# Antibody Fv variants against an Ignisphaera MoaD/ThiS family protein

Target, the Ignisphaera MoaD/ThiS family protein: MPKILLMGSLRNIFGCAEISLDETKEMSFTELIRKLCAKDKRFEQIFEPNGAPRPGYLVLVDQVDVRIFDDMSKILVKSESVITIIPVVHGG

Starting Fv, numbered sequentially along each chain: VH: EVQLVESGGGLVQPGGSLRLSCAASGFTISIHVIHWVRQAPGKGLEWVAGIDPGEGDTYYADSVKGRFTISADTSKNTAYLQMNSLRAEDTAVYYCARFGNPFIPGFAYWGQGTLVTVSS VL: DIQMTQSPSSLSASVGDRVTITCRASQFVDSIFLAWYQQKPGKAPKLLIYGADTLASGVPSRFSGSGSGTDFTLTISSLQPEDFATYYCQQFYNSLYTFGQGTKVEIK

All structures and binding changes were computed predictions, not measurements.

## Peripheral contacts and the light-chain loops

Round 1 combined heavy-chain H32T and I104Y with light-chain D30G. The original residues only grazed the target, at G15/C16, R42 and Q45, respectively. With these replacements, predicted affinity fell sharply. No reliable pose emerged, and such faint contacts did not explain the loss.

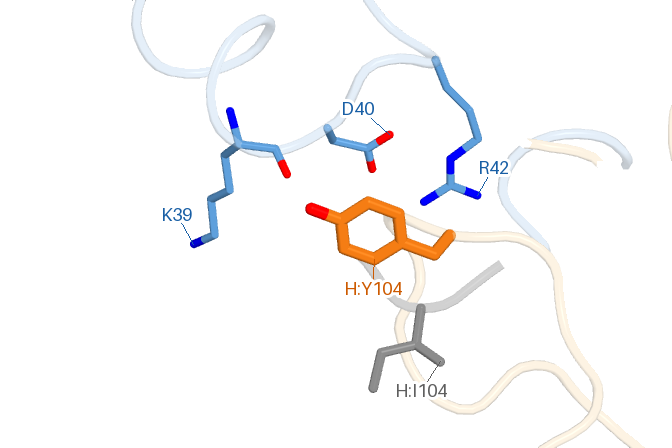
Heavy-chain I104Y overlaid on the earlier pose, with the old side chain gray, the new one orange and target K39, D40 and R42 blue. Dashes in these pictures mark polar contacts in a single prediction; the text counts only contacts that most of the models share.

Round 2 introduced light-chain I32N and Y97R. I32 had rested against target K41, R42 and Q45, while Y97 hydrogen-bonded to target N12. The pair gave a lower modelled affinity than the starting design, the incumbent. R97 kept the N12 bonds, and N32 bonded to the K41 backbone but lost Q45. Heavy-chain D52 and E55 gained salt bridges to target R11, and heavy-chain P53 left target A17. The added polar contacts may not have repaid the lost nonpolar packing.

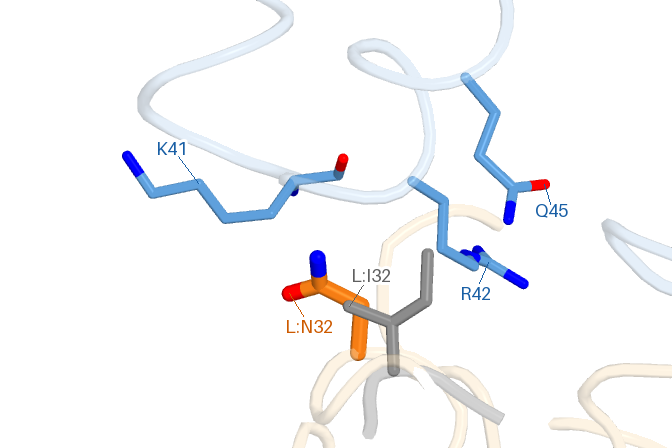
Light-chain I32N with target K41, R42 and Q45.

## The heavy-chain loops and their neighbours

Round 3 paired heavy-chain F103D with light-chain I32D. F103, in CDR-H3, had lain against target I19, L36, K39 and D40, and I32 against K41, R42 and Q45. The replacements left a much weaker predicted binder that could not be confidently placed. Burying carboxylates, one near target D40, was probably costly.

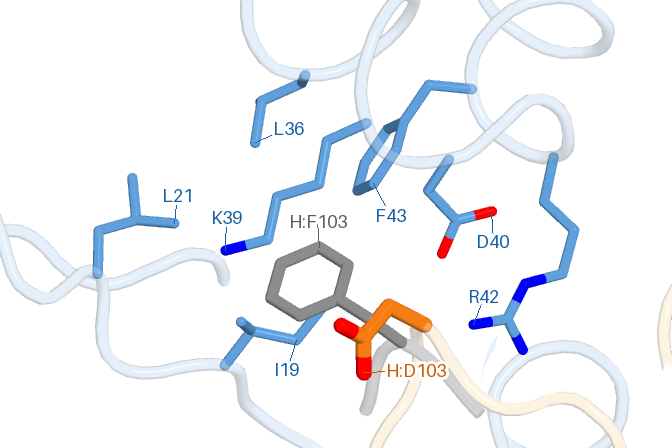
Heavy-chain F103D overlaid on the earlier pose, near target I19, L36, K39 and D40.

Round 4 tested heavy-chain V33Q and Y59Q. V33 had contacted target R11 and G15, sharing a backbone hydrogen bond with the latter, and Y59 had met target N12. The pair worsened computed binding greatly, leaving the pose uncertain. Flexible, polar glutamines may have packed less well.

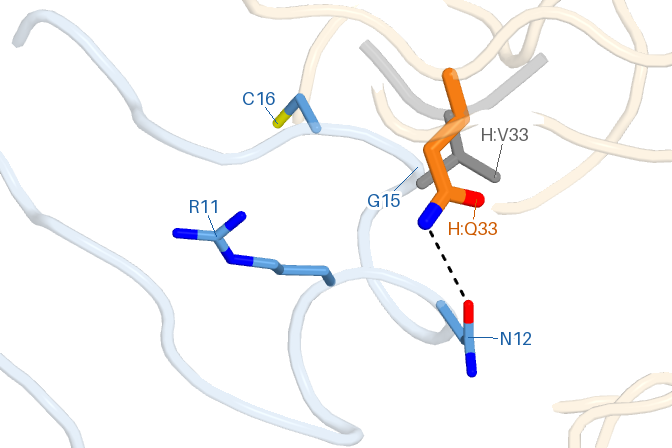
Heavy-chain V33Q with target R11, N12, G15 and C16.

Round 5 made heavy-chain P53F, at a contact with target A17, and light-chain S95G, at the fringe of target N12. The model estimated that binding was greatly diminished and found no dependable pose. A bulky ring and the loss of proline's constraint may have distorted CDR-H2.

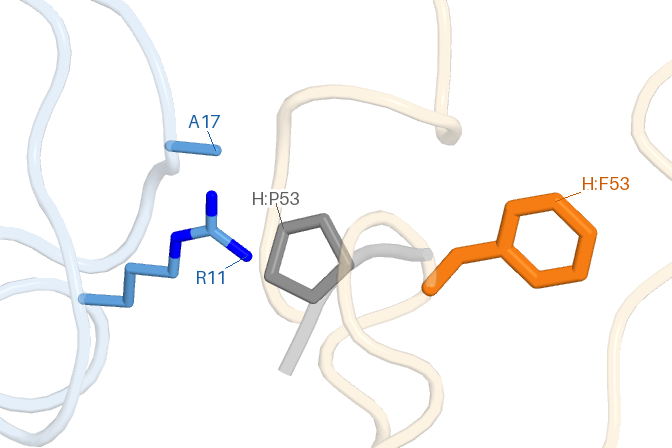
Heavy-chain P53F with target R11 and A17.

Round 6 combined heavy-chain P102I and light-chain F33L. The proline had touched target C16 and I19 and bonded through its backbone to R42; the phenylalanine had covered target I13 and Q45. The variant behaved in prediction as a severely compromised binder. Its placement was unresolved, possibly reflecting a reshaped CDR-H3 or lost aromatic surface.

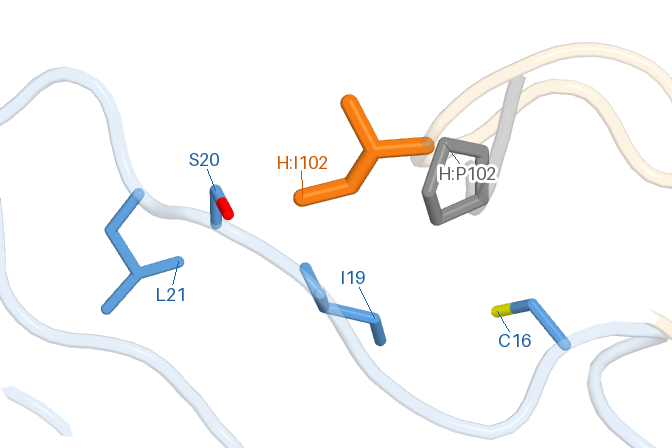
Heavy-chain P102I with target C16, I19, S20 and L21.

Round 7 changed the rings facing target I19/L36 and I13/Q45 through heavy-chain F103M and light-chain F33W, respectively. When the Fv carried both, expected affinity fell. No trustworthy pose resulted, but the decline was milder than in the other rounds at these positions, perhaps because both side chains stayed large and hydrophobic.

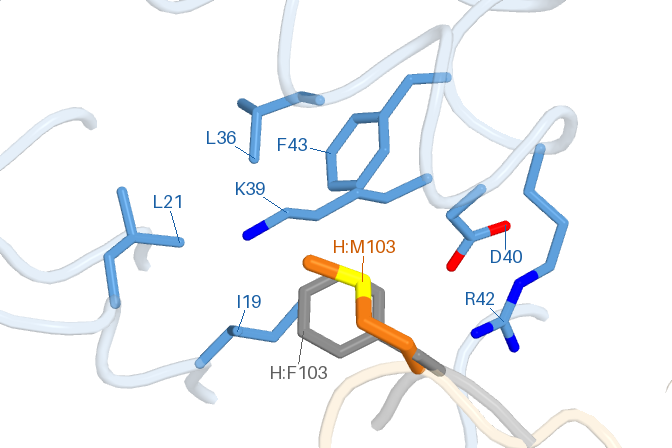
Heavy-chain F103M with target I19, L36, K39 and F43.

Round 8 joined heavy-chain F103I and P105Y with light-chain F92H, altering contacts with the target's I19/L36 patch, R42 and I13, respectively. Together they gave a far lower computed affinity and no settled pose. Reshaping three nonpolar contacts at once probably spoiled the fit.

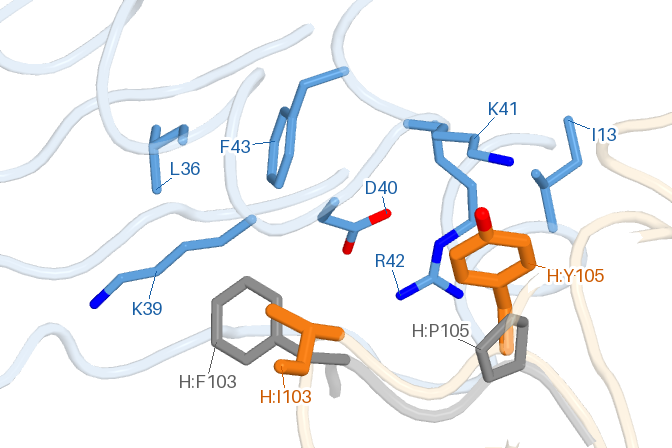
Heavy-chain F103I and P105Y with target I13, L36, R42 and F43.

Round 9 introduced heavy-chain I31L and N101D. I31, in CDR-H1, had formed a backbone hydrogen bond with target A17 and leaned on E18; N101, in CDR-H3, had no persistent target partner. The pair left the Fv a stronger predicted binder and the new incumbent. L31 kept the same contacts, and D101 made no lasting ones. Heavy-chain D52 and E55 gained salt bridges to target R11, while heavy-chain P53 lost target A17 and heavy-chain P102 lost target C16 and R42. The bridges may have helped, although they had also appeared in round 2.

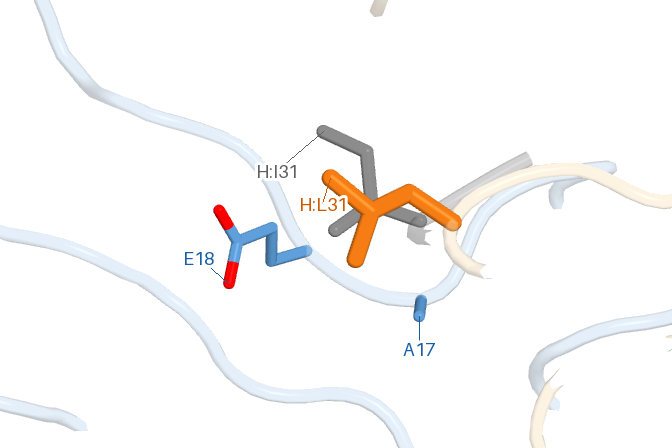
Heavy-chain I31L with target A17 and E18.

Round 10 applied heavy-chain F99A and F103D to this incumbent. F99 had covered target F14 and G15, and F103 the I19/L36 patch, now including target F43. The replacements worsened modelled binding severely. No credible pose remained, suggesting that at least one ring anchored CDR-H3.

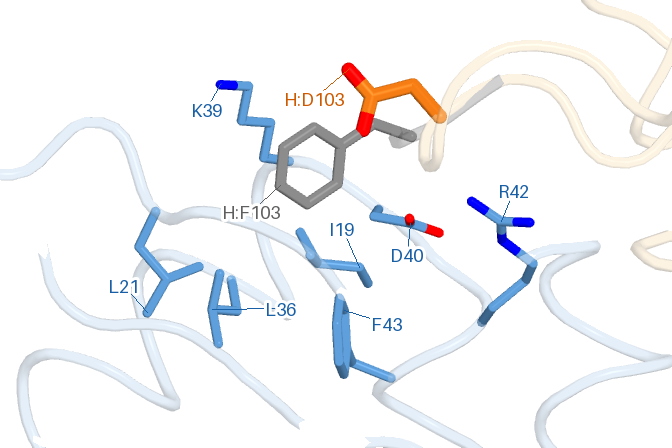
Heavy-chain F103D with target I19, L36, D40 and F43.

## Contacts around target N12 and R42

Round 11 made light-chain I32V, L96V and Y97R. I32 had contacted target K41, R42 and Q45, L96 had no stable contact, and Y97 had hydrogen-bonded to target N12. The model estimated that the set boosted binding, and all three were carried forward. V32 retained K41 and R42, neighbouring light-chain F33 packed against R42 and Q45, V96 remained unengaged, and R97 kept the N12 bonds. Because round 2 also contained Y97R, the difference may have come from the nonpolar V32, from V96 or from the changed heavy chain.

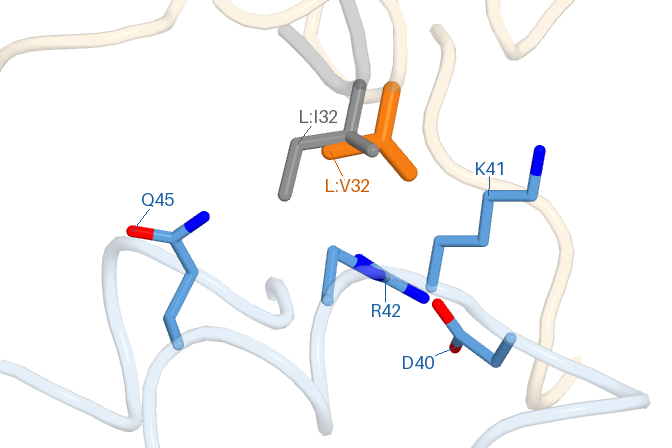
Light-chain I32V with target D40, K41, R42 and Q45.

Round 12 combined two reversions, heavy-chain L31I and light-chain R97Y, with heavy-chain H32S. These positions had met target A17/E18, N12 and, marginally, G15/C16. The variant behaved as a much poorer predicted binder. All three kept their contacts, while heavy-chain E55 lost a hydrogen bond to the target G8 backbone and heavy-chain P102 regained its bond to target R42. These small shifts did not readily explain so large a decline.

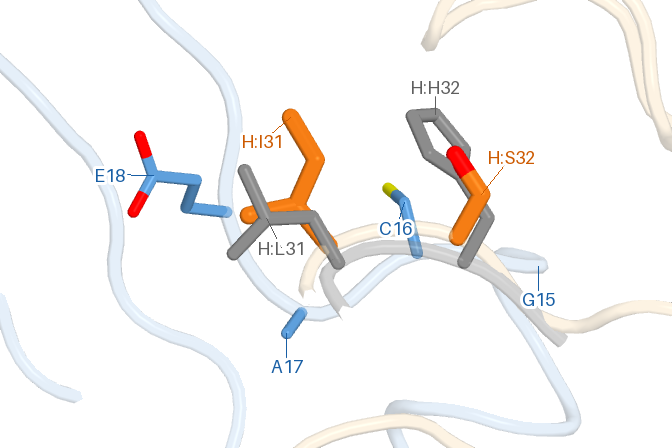
Heavy-chain L31I and H32S with target G15, C16, A17 and E18.

Round 13 tested heavy-chain F103L, on the target's I19/L36 patch, and I104R, where isoleucine had brushed target R42. With both present, computed affinity dropped steeply. L103 reached only target I19 and F43, losing L36, K39 and D40, and heavy-chain L31 lost target E18. Leucine probably underfilled the site, and R104, still skimming R42, may have added charge repulsion.

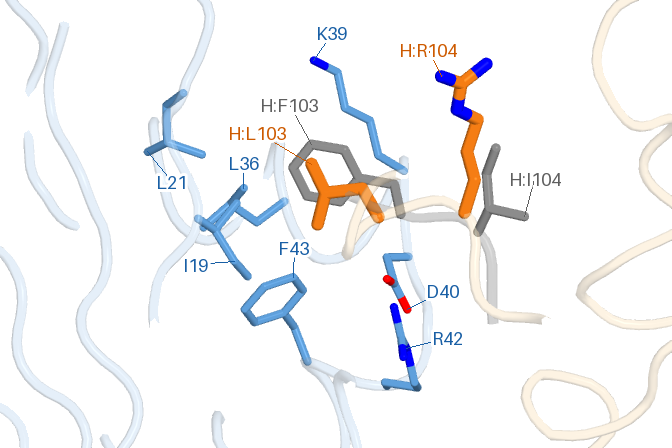
Heavy-chain F103L and I104R with target I19, L36, R42 and F43.

## CDR-H2 and the surface around target R11

Round 14 paired heavy-chain D52Y, at a salt bridge to target R11, with heavy-chain F103W, on the I19/L36 patch. They gave a greatly reduced predicted affinity and no reliable placement. Tyrosine could not supply the charge, and either larger side chain may have crowded the interface.

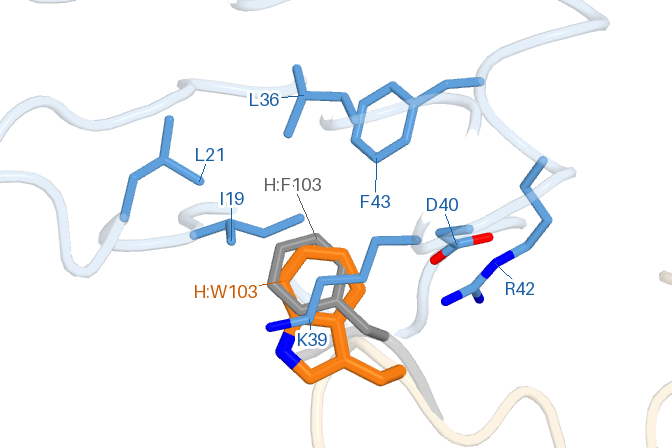
Heavy-chain F103W with target I19, L36, K39 and F43.

Round 15 made heavy-chain D52E, Y59V and P105L, at contacts with target R11, N12 and R42, respectively. They left a far weaker modelled binder with an indeterminate pose. Keeping the charge at position 52 did not suffice; glutamate's extra length or altered packing at the other sites could have been responsible.

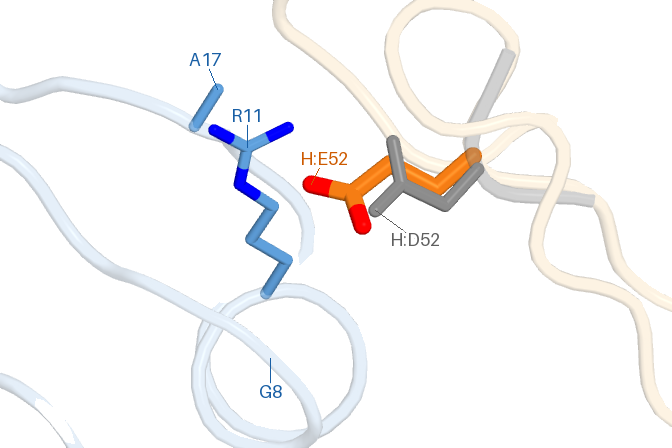
Heavy-chain D52E overlaid on the earlier pose, near target G8, R11 and A17.

Round 16 introduced heavy-chain H35T and D57A. H35, in CDR-H1, had lightly touched target N12, and D57, in CDR-H2, had no consistent contact. The pair improved predicted binding and joined the incumbent. Neither new residue engaged the target steadily, so the contacts did not explain the gain; an indirect effect on the loops was possible.

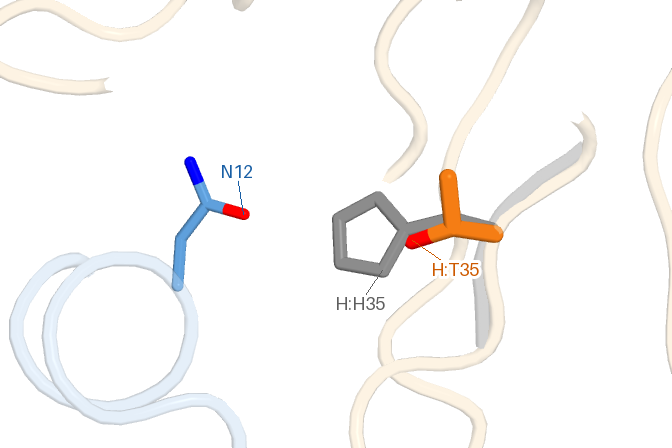
Heavy-chain H35T with target N12.

Round 17 combined heavy-chain Y59G and F99L with light-chain R97I. Y59 and R97 had held target N12, and F99 had covered target F14 and G15. The model estimated that binding diminished sharply. G59 and I97 both released N12, and L99 kept only G15, losses that plausibly accounted for the decline.

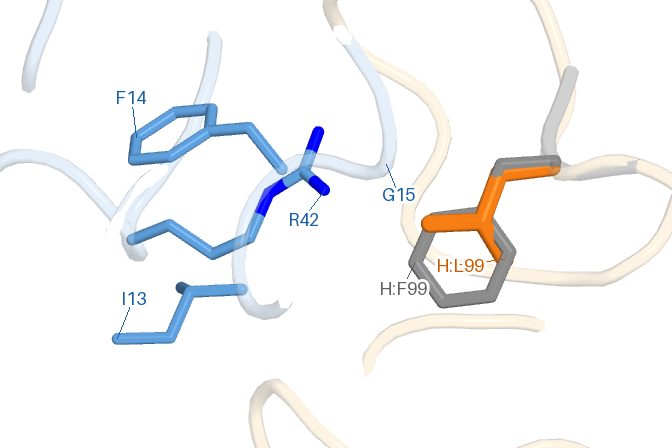
Heavy-chain F99L with target I13, F14, G15 and R42.

Round 18 changed the same two partners of target N12 through heavy-chain Y59D and light-chain R97Y. The variant behaved in the model as a much weaker binder than the incumbent. D59 made no lasting contact, Y97 bonded only to the N12 backbone, and heavy-chain E55 lost its bond to target G8. A looser hold on N12 was a likely cause.

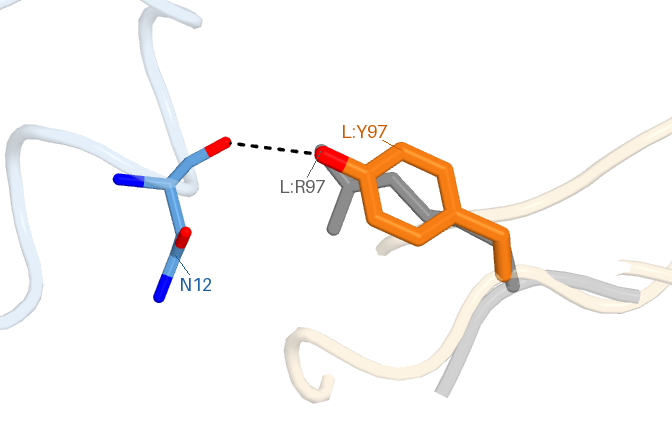
Light-chain R97Y with target N12.

## The whole interface

The best design came from round 16 and carried heavy-chain I31L, H35T, D57A and N101D with light-chain I32V, L96V and Y97R. Its predicted binding was far better than that of the starting Fv, and its interface was modelled with moderate confidence.

Final Fv: VH: EVQLVESGGGLVQPGGSLRLSCAASGFTISLHVITWVRQAPGKGLEWVAGIDPGEGATYYADSVKGRFTISADTSKNTAYLQMNSLRAEDTAVYYCARFGDPFIPGFAYWGQGTLVTVSS VL: DIQMTQSPSSLSASVGDRVTITCRASQFVDSVFLAWYQQKPGKAPKLLIYGADTLASGVPSRFSGSGSGTDFTLTISSLQPEDFATYYCQQFYNSVRTFGQGTKVEIK

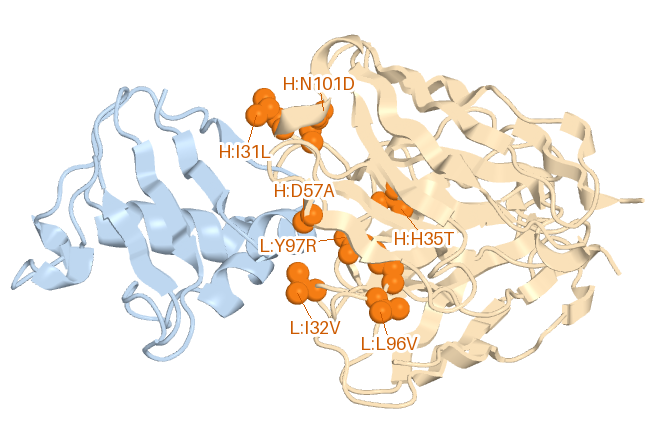
The final complex, with the target pale blue, the binder pale orange and side chains that differ from the start as orange spheres.

Every round changed several residues, so individual preferences remained inferences. For the target's nonpolar surfaces, the predictions favored phenylalanines: heavy-chain F103 against I19, L36 and F43, heavy-chain F99 against F14 and G15, and light-chain F33 against I13. They also favored the heavy-chain prolines at 102 and 105, and a small aliphatic residue at light-chain 32 beside target K41 and R42.

For polar contacts, they favored acidic heavy-chain D52 and E55 at target R11, with aromatic heavy-chain Y59 and hydrogen-bonding light-chain R97 around target N12. Aliphatic heavy-chain L31 and V33 supplied backbone bonds to target A17 and G15.

The predictions disfavored sets that charged or resized heavy-chain F103, replaced interface prolines or heavy-chain D52, or stripped target N12 of its partners. Every favored set preserved the main contacts while also changing a residue with little or no direct hold on the target.